Student: What surface does this nanobody cover on its target, the protein component of ribonuclease P from a Rhodobiaceae bacterium?

Tutor: It covers a patch of strands bearing isoleucines, bordered by helices and loops rich in lysine and small polar residues. All structures and rankings here come from computation, and no affinity has been measured.

Student: Here is the target: MSSLIKQKNSLDKQQRIERVVKRSDFIRASKTKPIISRGIILQIFKRGNEENPRYGITVTKKIGNAIIRNRIKRRLRHAIKQLLPKYGKSGYDYILIATNEIHNLTWKDILEEIVNALEGTSE

And the starting nanobody: QVQLQESGGGLVQTGGSLRLSCKASGRTSDLFQMAWSRQAPGKQREFVASIIWSNDFTYYSGSVKGRFTVSRDNAKETVYLQMNDLKPEDSAVYYCAAIKGPIFALDVEDFDYWGRGTQVTVSS

Backbone model:
């Protein structure tokens, strides 16, 4: 693959997207400067290694009841897992935080706002 | 566990300035973010500005950006709001708020600790 180029692309396509689970890793990412978009806040932490990209999702209890919070988590999880193969970098953690405005977003809006945050173009 | 006390409110003319202070006391070592909100009569409480305790990241609502500056003095456990170029629509009770969790908050509902507020009145 071109040999190196094709091999690299192949590895990128097969790269696993893992979940951040440790509270200490959420705390670590929270100390970075947040990227604020409509309905979501994105925190990005560079681990400085070659391991797979990881994602985390935070939805506070005040955004809604458990049914509402779980629905938001599911939508954000599907969105970030769909987007990280193209936009994610090895050795990085991506934490999404929902804000109240997320109630006003369609699925297309969620995808667009996450892309805007990942590209660093949110206003 | 954390008590917040605002001060520095008052009456000021349009175009004038005020500096608000918020002193945190009690168990403050875990504070993550402090913020200012405000509530005008008949309106909902709205986010104004905030600062992350550990790294000086500040964030402002669009209505105050460029006119207000938030800062902190960790030795005094105090956050300040410098308000310049004040307008009649800035008249409100200003509240200090704080959260200990590792979550960056923009929604007033996410803050756990609140002061009692200080009145700012901007006369035309």
């Amino acid at each position: 693959m071109s040999s190196l180029i094709k091999q690299k692309n192949s590895l990128d396509k097969q790269q696993r997207i893992e979940r951040v689970v440790k509270r200490s890793d959420f705390i670590r990412a929270s100390k970075t400067k947040p990227i604020i978009s409509r309905g979501i806040i994105l925190q990005i932490f560079k681990r400085g290694n070659e391991e797979n990209p990881r994602y985390g999702i935070t939805v506070t209890k005040k955004i809604g009841n458990a049914i509402i919070r779980n629905r938001i988590k599911r939508r954000l999880r599907h969105a970030i897992k769909q987007l990280l193969p193209k936009y994610g970098k090895s050795g990085y953690d991506y934490i999404l935080i929902a804000t109240n405005e997320i109630h006003n977003l369609t699925w297309k809006d969620i995808l667009e706002e996450i892309v805007n945050a990942l590209e660093g173009t949110s206003e | 566990q954390v008590q917040l006390q605002e001060s520095g409110g008052g009456l000021v003319q349009t175009g004038g300035s005020l500096r608000l202070s918020c002193k945190a006391s009690g168990r403050t070592s875990d504070l993550f973010q402090m913020a200012w909100s405000r509530q005008a009569p008949g309106k909902q409480r709205e986010f104004v500005a905030s600062i992350i305790w550990s790294n000086d990241f500040t964030y402002y609502s669009g209505s105050v950006k460029g006119r207000f500056t938030v800062s902190r003095d960790n030795a005094k456990e105090t956050v300040y709001l410098q308000m310049n170029d004040l307008k009649p629509e800035d008249s409100a009770v200003y509240y200090c708020a704080a959260i200990k969790g590792p979550i960056f908050a923009l929604d007033v509902e996410d803050f756990d600790y609140w002061g009692r507020g200080t009145q700012v009145t901007v006369s035309s």

Numbering runs sequentially along each chain, without an antibody scheme. How do they meet?

Tutor: The binder's CDR1 touches target Ser30, while CDR2 lies along Lys31 to Ile36. CDR3 covers target Ile36, Ile41 and Ile97, and its acidic residues hydrogen-bond to Thr60, Lys62 and Asn100. Each round makes replacements in the parent, the best design so far, and is compared with it.

Student: What happens with F57D/Y59F in CDR2?

Tutor: It ranks far lower. In the parent, binder Phe57 rests on target Lys33 and Pro34, and binder Tyr59 on Ile36. The variant has no reliable pose. Aspartate may be a poor substitute for a ring against proline, but Tyr59 loses its hydroxyl at the same time.

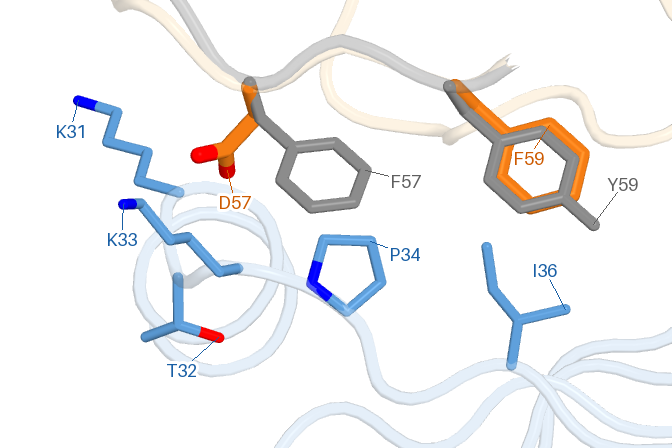
F57D/Y59F laid onto the parent's pose near target Lys33, Pro34 and Ile36, with old side chains gray, new ones orange and target residues blue. Only one of the repeated predictions is pictured each time, with dashes for its possible hydrogen bonds; only those that persist from model to model count as bonds in the text.

Student: And F32Y/F104M, in CDR1 and CDR3?

Tutor: Predicted binding is greatly improved, making this the new parent. Binder Tyr32 keeps phenylalanine's contact with target Ser30 and adds hydrogen bonds to that residue's backbone and to Gln43. Met104 covers target Pro34, Ile36 and Ile41, as Phe104 did. Elsewhere, binder Asn55 gains a bond to the Thr32 backbone and touches Lys33, while Leu106 reaches Thr99. The new hydroxyl is a plausible cause, though neither replacement is tested alone.

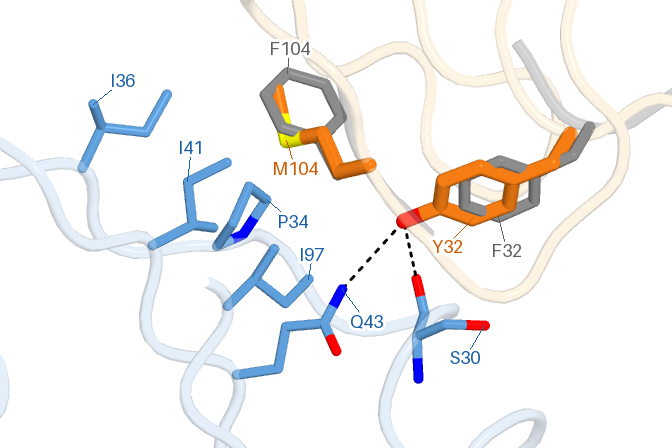
F32Y/F104M with target Ser30, Pro34, Ile36, Ile41 and Gln43.

Student: How does Y32F/S54I fare?

Tutor: It ranks far lower, and its placement is uncertain. Phenylalanine removes the hydroxyl from binder position 32, while isoleucine puts a branched hydrocarbon where Ser54 in CDR2 touches target Lys31. Either could disturb this polar edge.

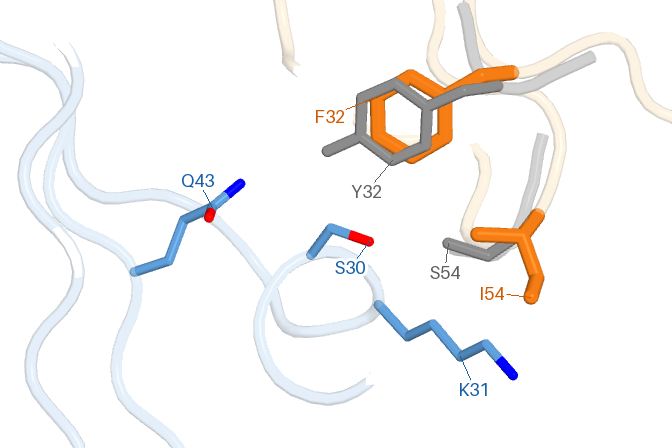
Y32F/S54I beside target Ser30, Lys31 and Gln43.

Student: What about N55K/Y59F, both in CDR2?

Tutor: Predicted binding is sharply reduced, with no dependable pose. The parent's Asn55 hydrogen-bonds to the backbone of target Lys31 and Thr32. Lysine is longer and would bring positive charge near target Lys31 and Lys33. That could hurt, but so could altering binder Tyr59 over Ile36.

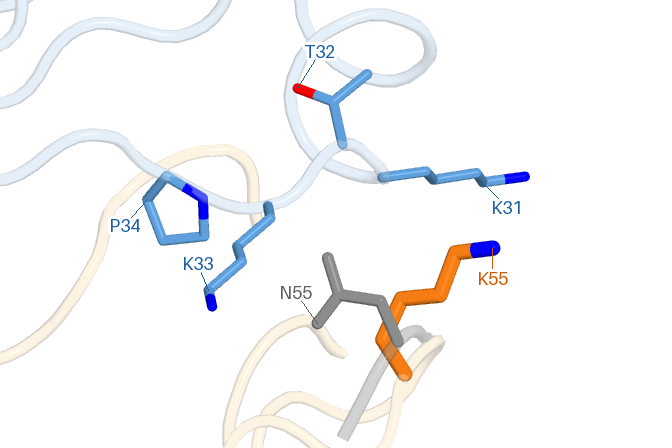
N55K near target Lys31, Thr32 and Lys33.

Student: Where does Y32F/L106E land?

Tutor: Far lower than the parent, and the model cannot settle on a pose. Binder Leu106 in CDR3 lies against target Ile36, Ile41 and Thr99, where burying glutamate's charge would probably be costly. Tyr32 also loses its hydroxyl, so the causes stay entangled.

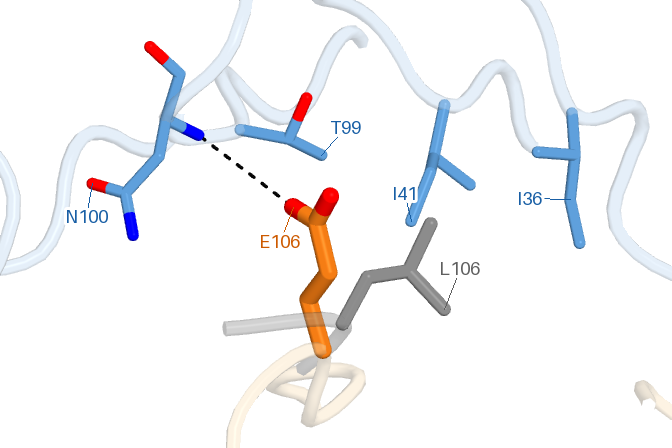
L106E beside target Ile36, Ile41 and Thr99.

Student: What does Y32S/N55L do?

Tutor: This pair ranks much lower and has no trustworthy placement. Serine retains a hydroxyl at binder position 32 but probably lacks tyrosine's reach toward target Ser30 and Gln43. Leucine at 55 lacks the amide that suits the exposed backbone of Lys31 and Thr32.

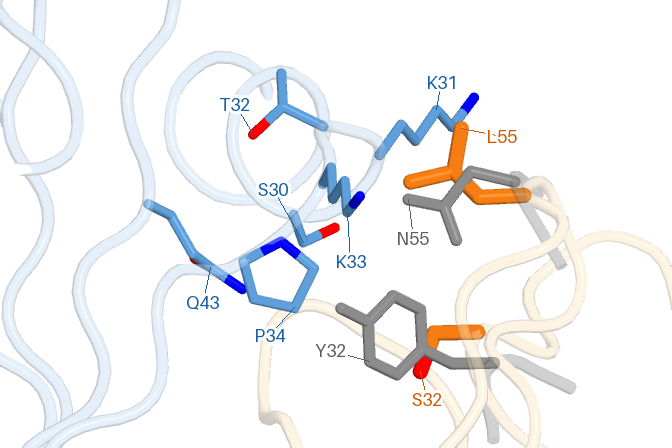
Y32S/N55L with target Ser30, Lys31, Thr32 and Gln43.

Student: And L106I alone?

Tutor: It ranks higher, and Ile106 is carried forward. Like leucine, it contacts target Ile36, Ile41 and Thr99, so the partners alone do not explain the gain. Isoleucine branches closer to the backbone and may fit this largely nonpolar patch better.

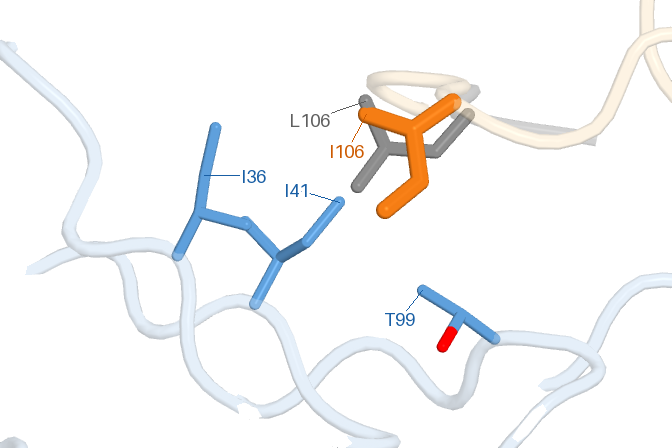
L106I against target Ile36, Ile41 and Thr99.

Student: What comes of F57I?

Tutor: Predicted binding is heavily reduced. Binder Phe57 spans target Lys33, Pro34 and Ile36 in the parent, whereas the isoleucine variant cannot be placed reliably. Since this is the only replacement, I infer that hydrophobicity is not enough here and that the ring's breadth or shape matters.

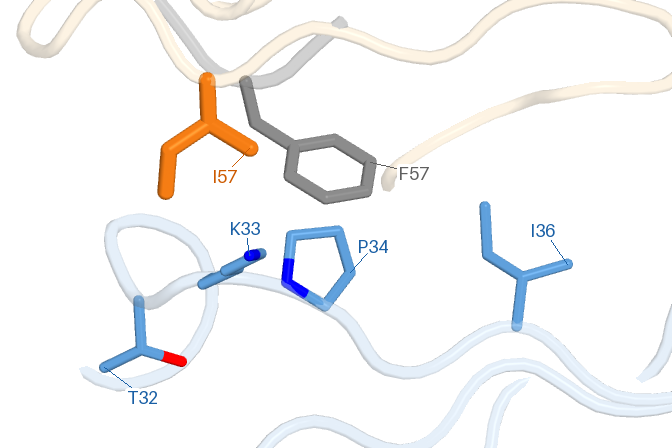
F57I near target Lys33, Pro34 and Ile36.

Student: How about Y32R/F57E?

Tutor: It ranks far lower, with no credible pose. Both binder rings give way to charged chains. Glutamate might seem suited to target Lys33, but it would also face nonpolar Pro34 and Ile36, while arginine would sit near the positive Lys31. Their separate effects are unknown from this pair.

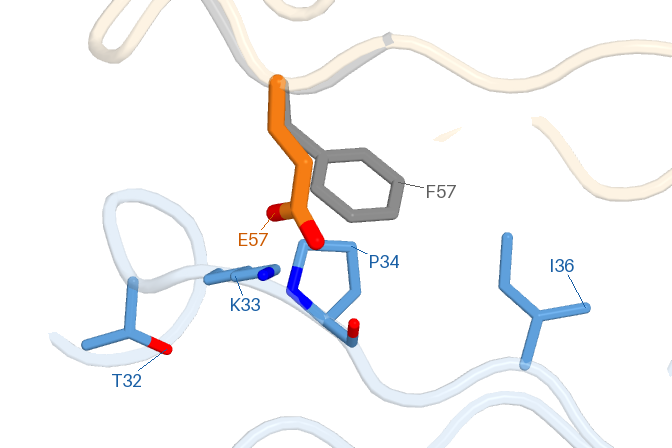
F57E laid onto the parent's pose by target Lys33, Pro34 and Ile36.

Student: What does N55L do by itself?

Tutor: Predicted binding is much reduced. Binder Leu55 still touches target Lys31 and Thr32, but asparagine's hydrogen bonds to their backbone are gone. Binder Tyr32 also loses its bond to Gln43 and Pro102 leaves Phe26, although Ile103 picks up Ile97. Leucine is about asparagine's size, which suggests that this spot needs the polar amide.

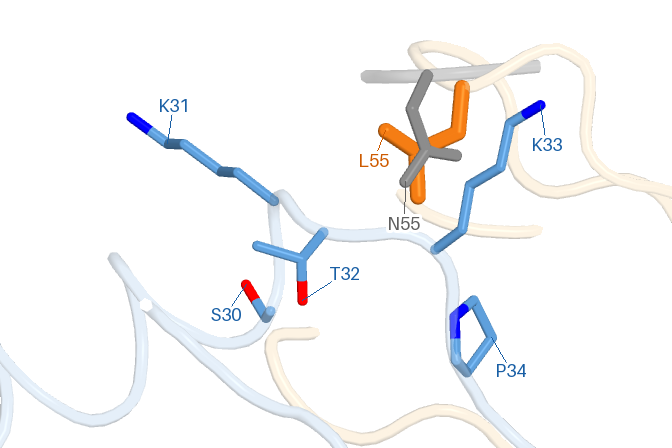
N55L beside target Lys31 and Thr32.

Student: And F57Y/D107E?

Tutor: It ranks far lower. Binder Tyr57 keeps the contacts with target Lys33, Pro34 and Ile36, and Glu107 in CDR3 still touches Asn100 and bonds to its backbone. Binder Glu109, however, loses its hydrogen bond to Asn100. The longer acid might disturb its neighbor, but the contacts hardly explain so large a drop, and the tyrosine could contribute.

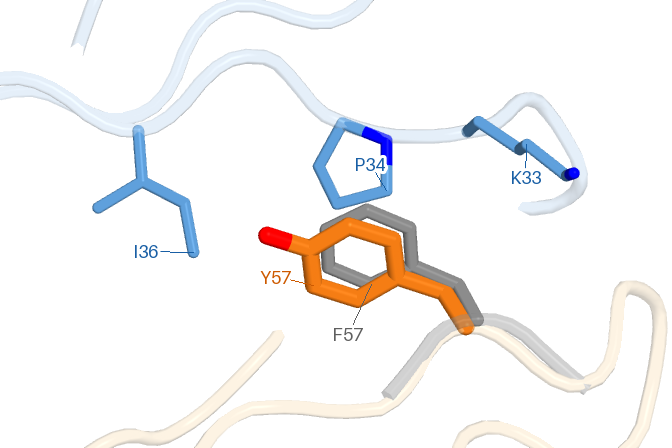
F57Y with target Lys33, Pro34 and Ile36.

Student: What is the result for F57M/I103V?

Tutor: A much lower rank, and no firm pose. Methionine removes the binder's ring from target Lys33, Pro34 and Ile36. Valine shortens CDR3's Ile103, which rests on target Thr58 and Thr60. Both stay nonpolar, but either may leave a gap.

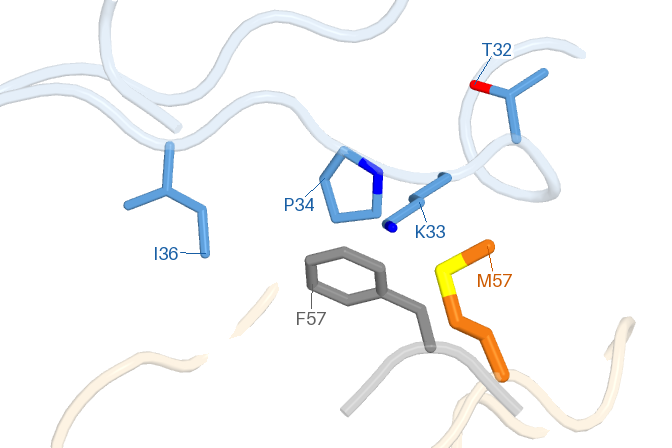
F57M near target Lys33, Pro34 and Ile36.

Student: How does Y32R do alone?

Tutor: Predicted binding is strongly reduced. Binder Tyr32's contact with target Ser30 and its bonds to Ser30 and Gln43 disappear, and arginine's positive charge ends up close to Lys31. Lost contacts and repulsion probably both count.

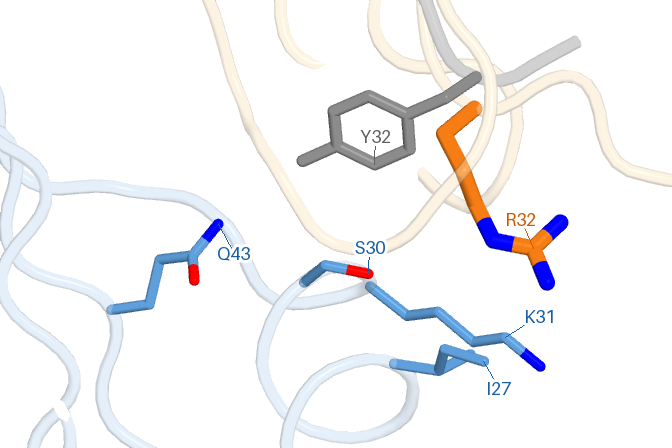
Y32R among target Ile27, Ser30, Lys31 and Gln43.

Student: What about G101D/M104F in CDR3?

Tutor: Predicted binding is improved, and both replacements enter the parent. Binder Gly101 only grazed target Arg23, and Asp101 has no lasting partner. Phe104 covers target Pro34 and Ile41 but gives up methionine's contact with Ile36. Elsewhere, binder Asp112 gains a salt bridge to Lys62, Phe57 reaches Thr32, and Ile103 meets Ile97.

The binder also loses Tyr32's bond to Gln43, Asn55's bond to the Thr32 backbone and Ile52's contact with Pro34, so those appear dispensable. Extra negative charge may suit this basic target, but neither replacement can be credited separately.

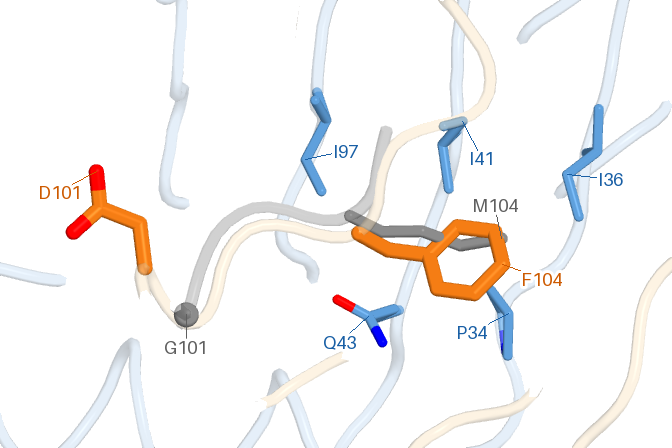
G101D/M104F with target Pro34, Ile36, Ile41 and Ile97.

Student: How does M34P/D107E compare?

Tutor: It ranks far lower. Binder position 34 in CDR1 has no stable target contact as either residue. Glu107 keeps the bond to target Asn100's backbone, adds another to that residue and forms a salt bridge with Lys62, though it leaves Thr99. Meanwhile, binder Tyr32 shifts from Ser30 to Ile27, and Phe57 leaves Thr32. Proline might distort CDR1, but Glu107 also appears in an earlier low-ranking pair. A new salt bridge evidently does not guarantee a higher rank.

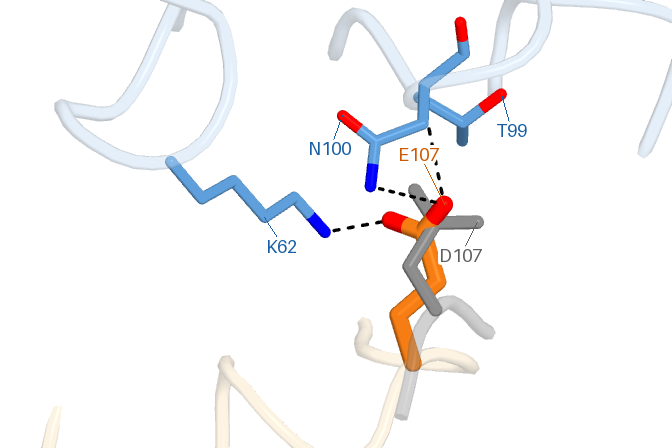
D107E beside target Lys62, Thr99 and Asn100.

Student: And I99K, in CDR3?

Tutor: Predicted binding is essentially unchanged, and the parent keeps Ile99. Neither side chain makes lasting contact with the target, which may explain the tolerance. Binder Asp112 loses its salt bridge to target Lys62, so that bridge seems to contribute little.

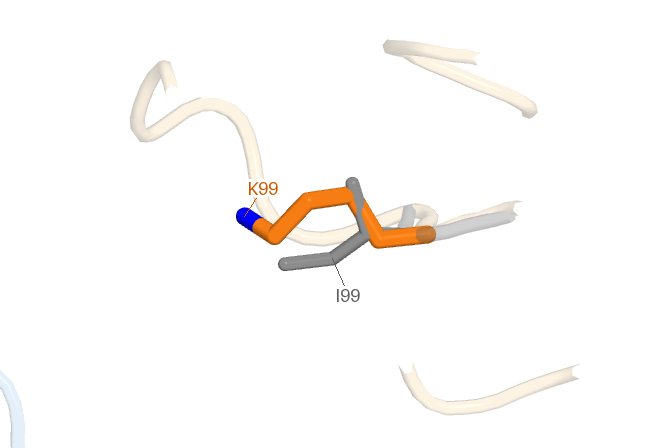
I99K, with no target residue close enough to be drawn.

Student: What happens with D107Y?

Tutor: It ranks far lower. Binder Tyr107 retains aspartate's contacts with target Thr99 and Asn100, including the backbone bond, and also touches Lys62. But binder Ile103 loses Thr60 and Ile106 loses Ile41, while Phe57 moves from Thr32 onto Pro34 and Ile36, and Ile52 regains Pro34. The bulky ring may displace CDR3, and it removes a negative charge near Lys62.

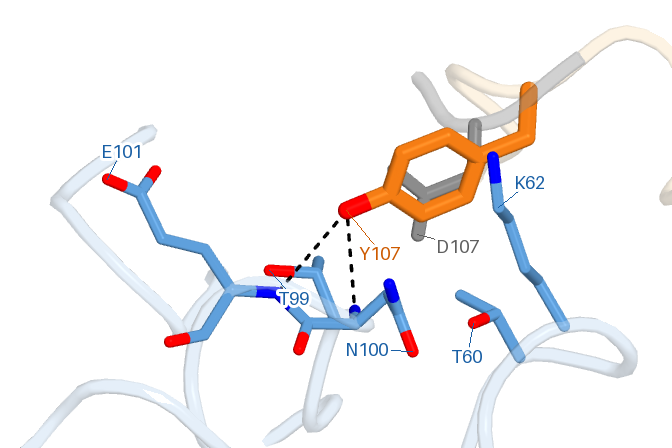
D107Y with target Thr60, Lys62, Thr99 and Asn100.

Student: Which design is best overall?

Tutor: The one carrying F32Y/G101D/L106I, with position 104 back at phenylalanine. It ranks far higher than the start, and its interface is predicted with confidence.

Its sequence is: QVQLQESGGGLVQTGGSLRLSCKASGRTSDLYQMAWSRQAPGKQREFVASIIWSNDFTYYSGSVKGRFTVSRDNAKETVYLQMNDLKPEDSAVYYCAAIKDPIFAIDVEDFDYWGRGTQVTVSS

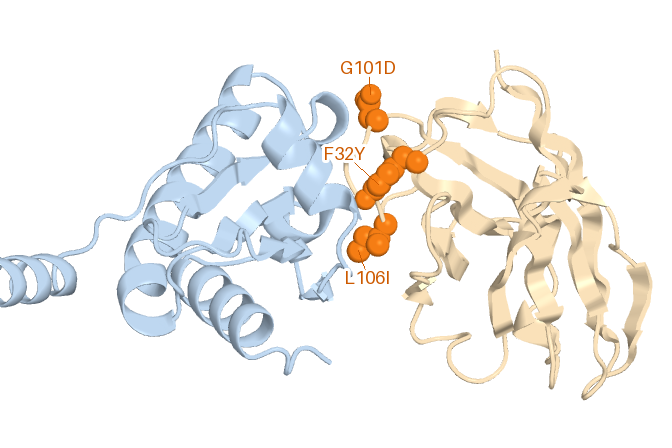
The whole final complex, with the target pale blue, the binder pale orange and side chains that differ from the start as orange spheres.

Student: So what does this target want from a binder?

Tutor: The predictions favor a nonpolar center with well-fitted polar edges. In the center, binder Ile103 covers target Thr58, Thr60 and Ile97, Phe104 covers Pro34 and Ile41, and Ile106 covers Ile36, Ile41 and Thr99. Isoleucine ranks above leucine at 106, while both methionine and phenylalanine appear in improved designs at 104.

On one edge, they favor binder Tyr32 bonding to the backbone of target Ser30, Asn55 bonding to that of Lys31, and Phe57 resting on Thr32 and Lys33. Binder Tyr59 lies on Ile36, though it is never changed alone. On the other edge, they favor the short acid Asp107 at target Asn100. Binder Glu109 and Asp110 bond to Lys62, Asn100 and Thr60, but replacements there are untested.

The clearest things to avoid, each shown by a single replacement, are arginine at 32, leucine at 55, isoleucine at 57 and tyrosine at 107. Charged side chains facing the nonpolar center also look unfavorable, though that evidence comes only from pairs.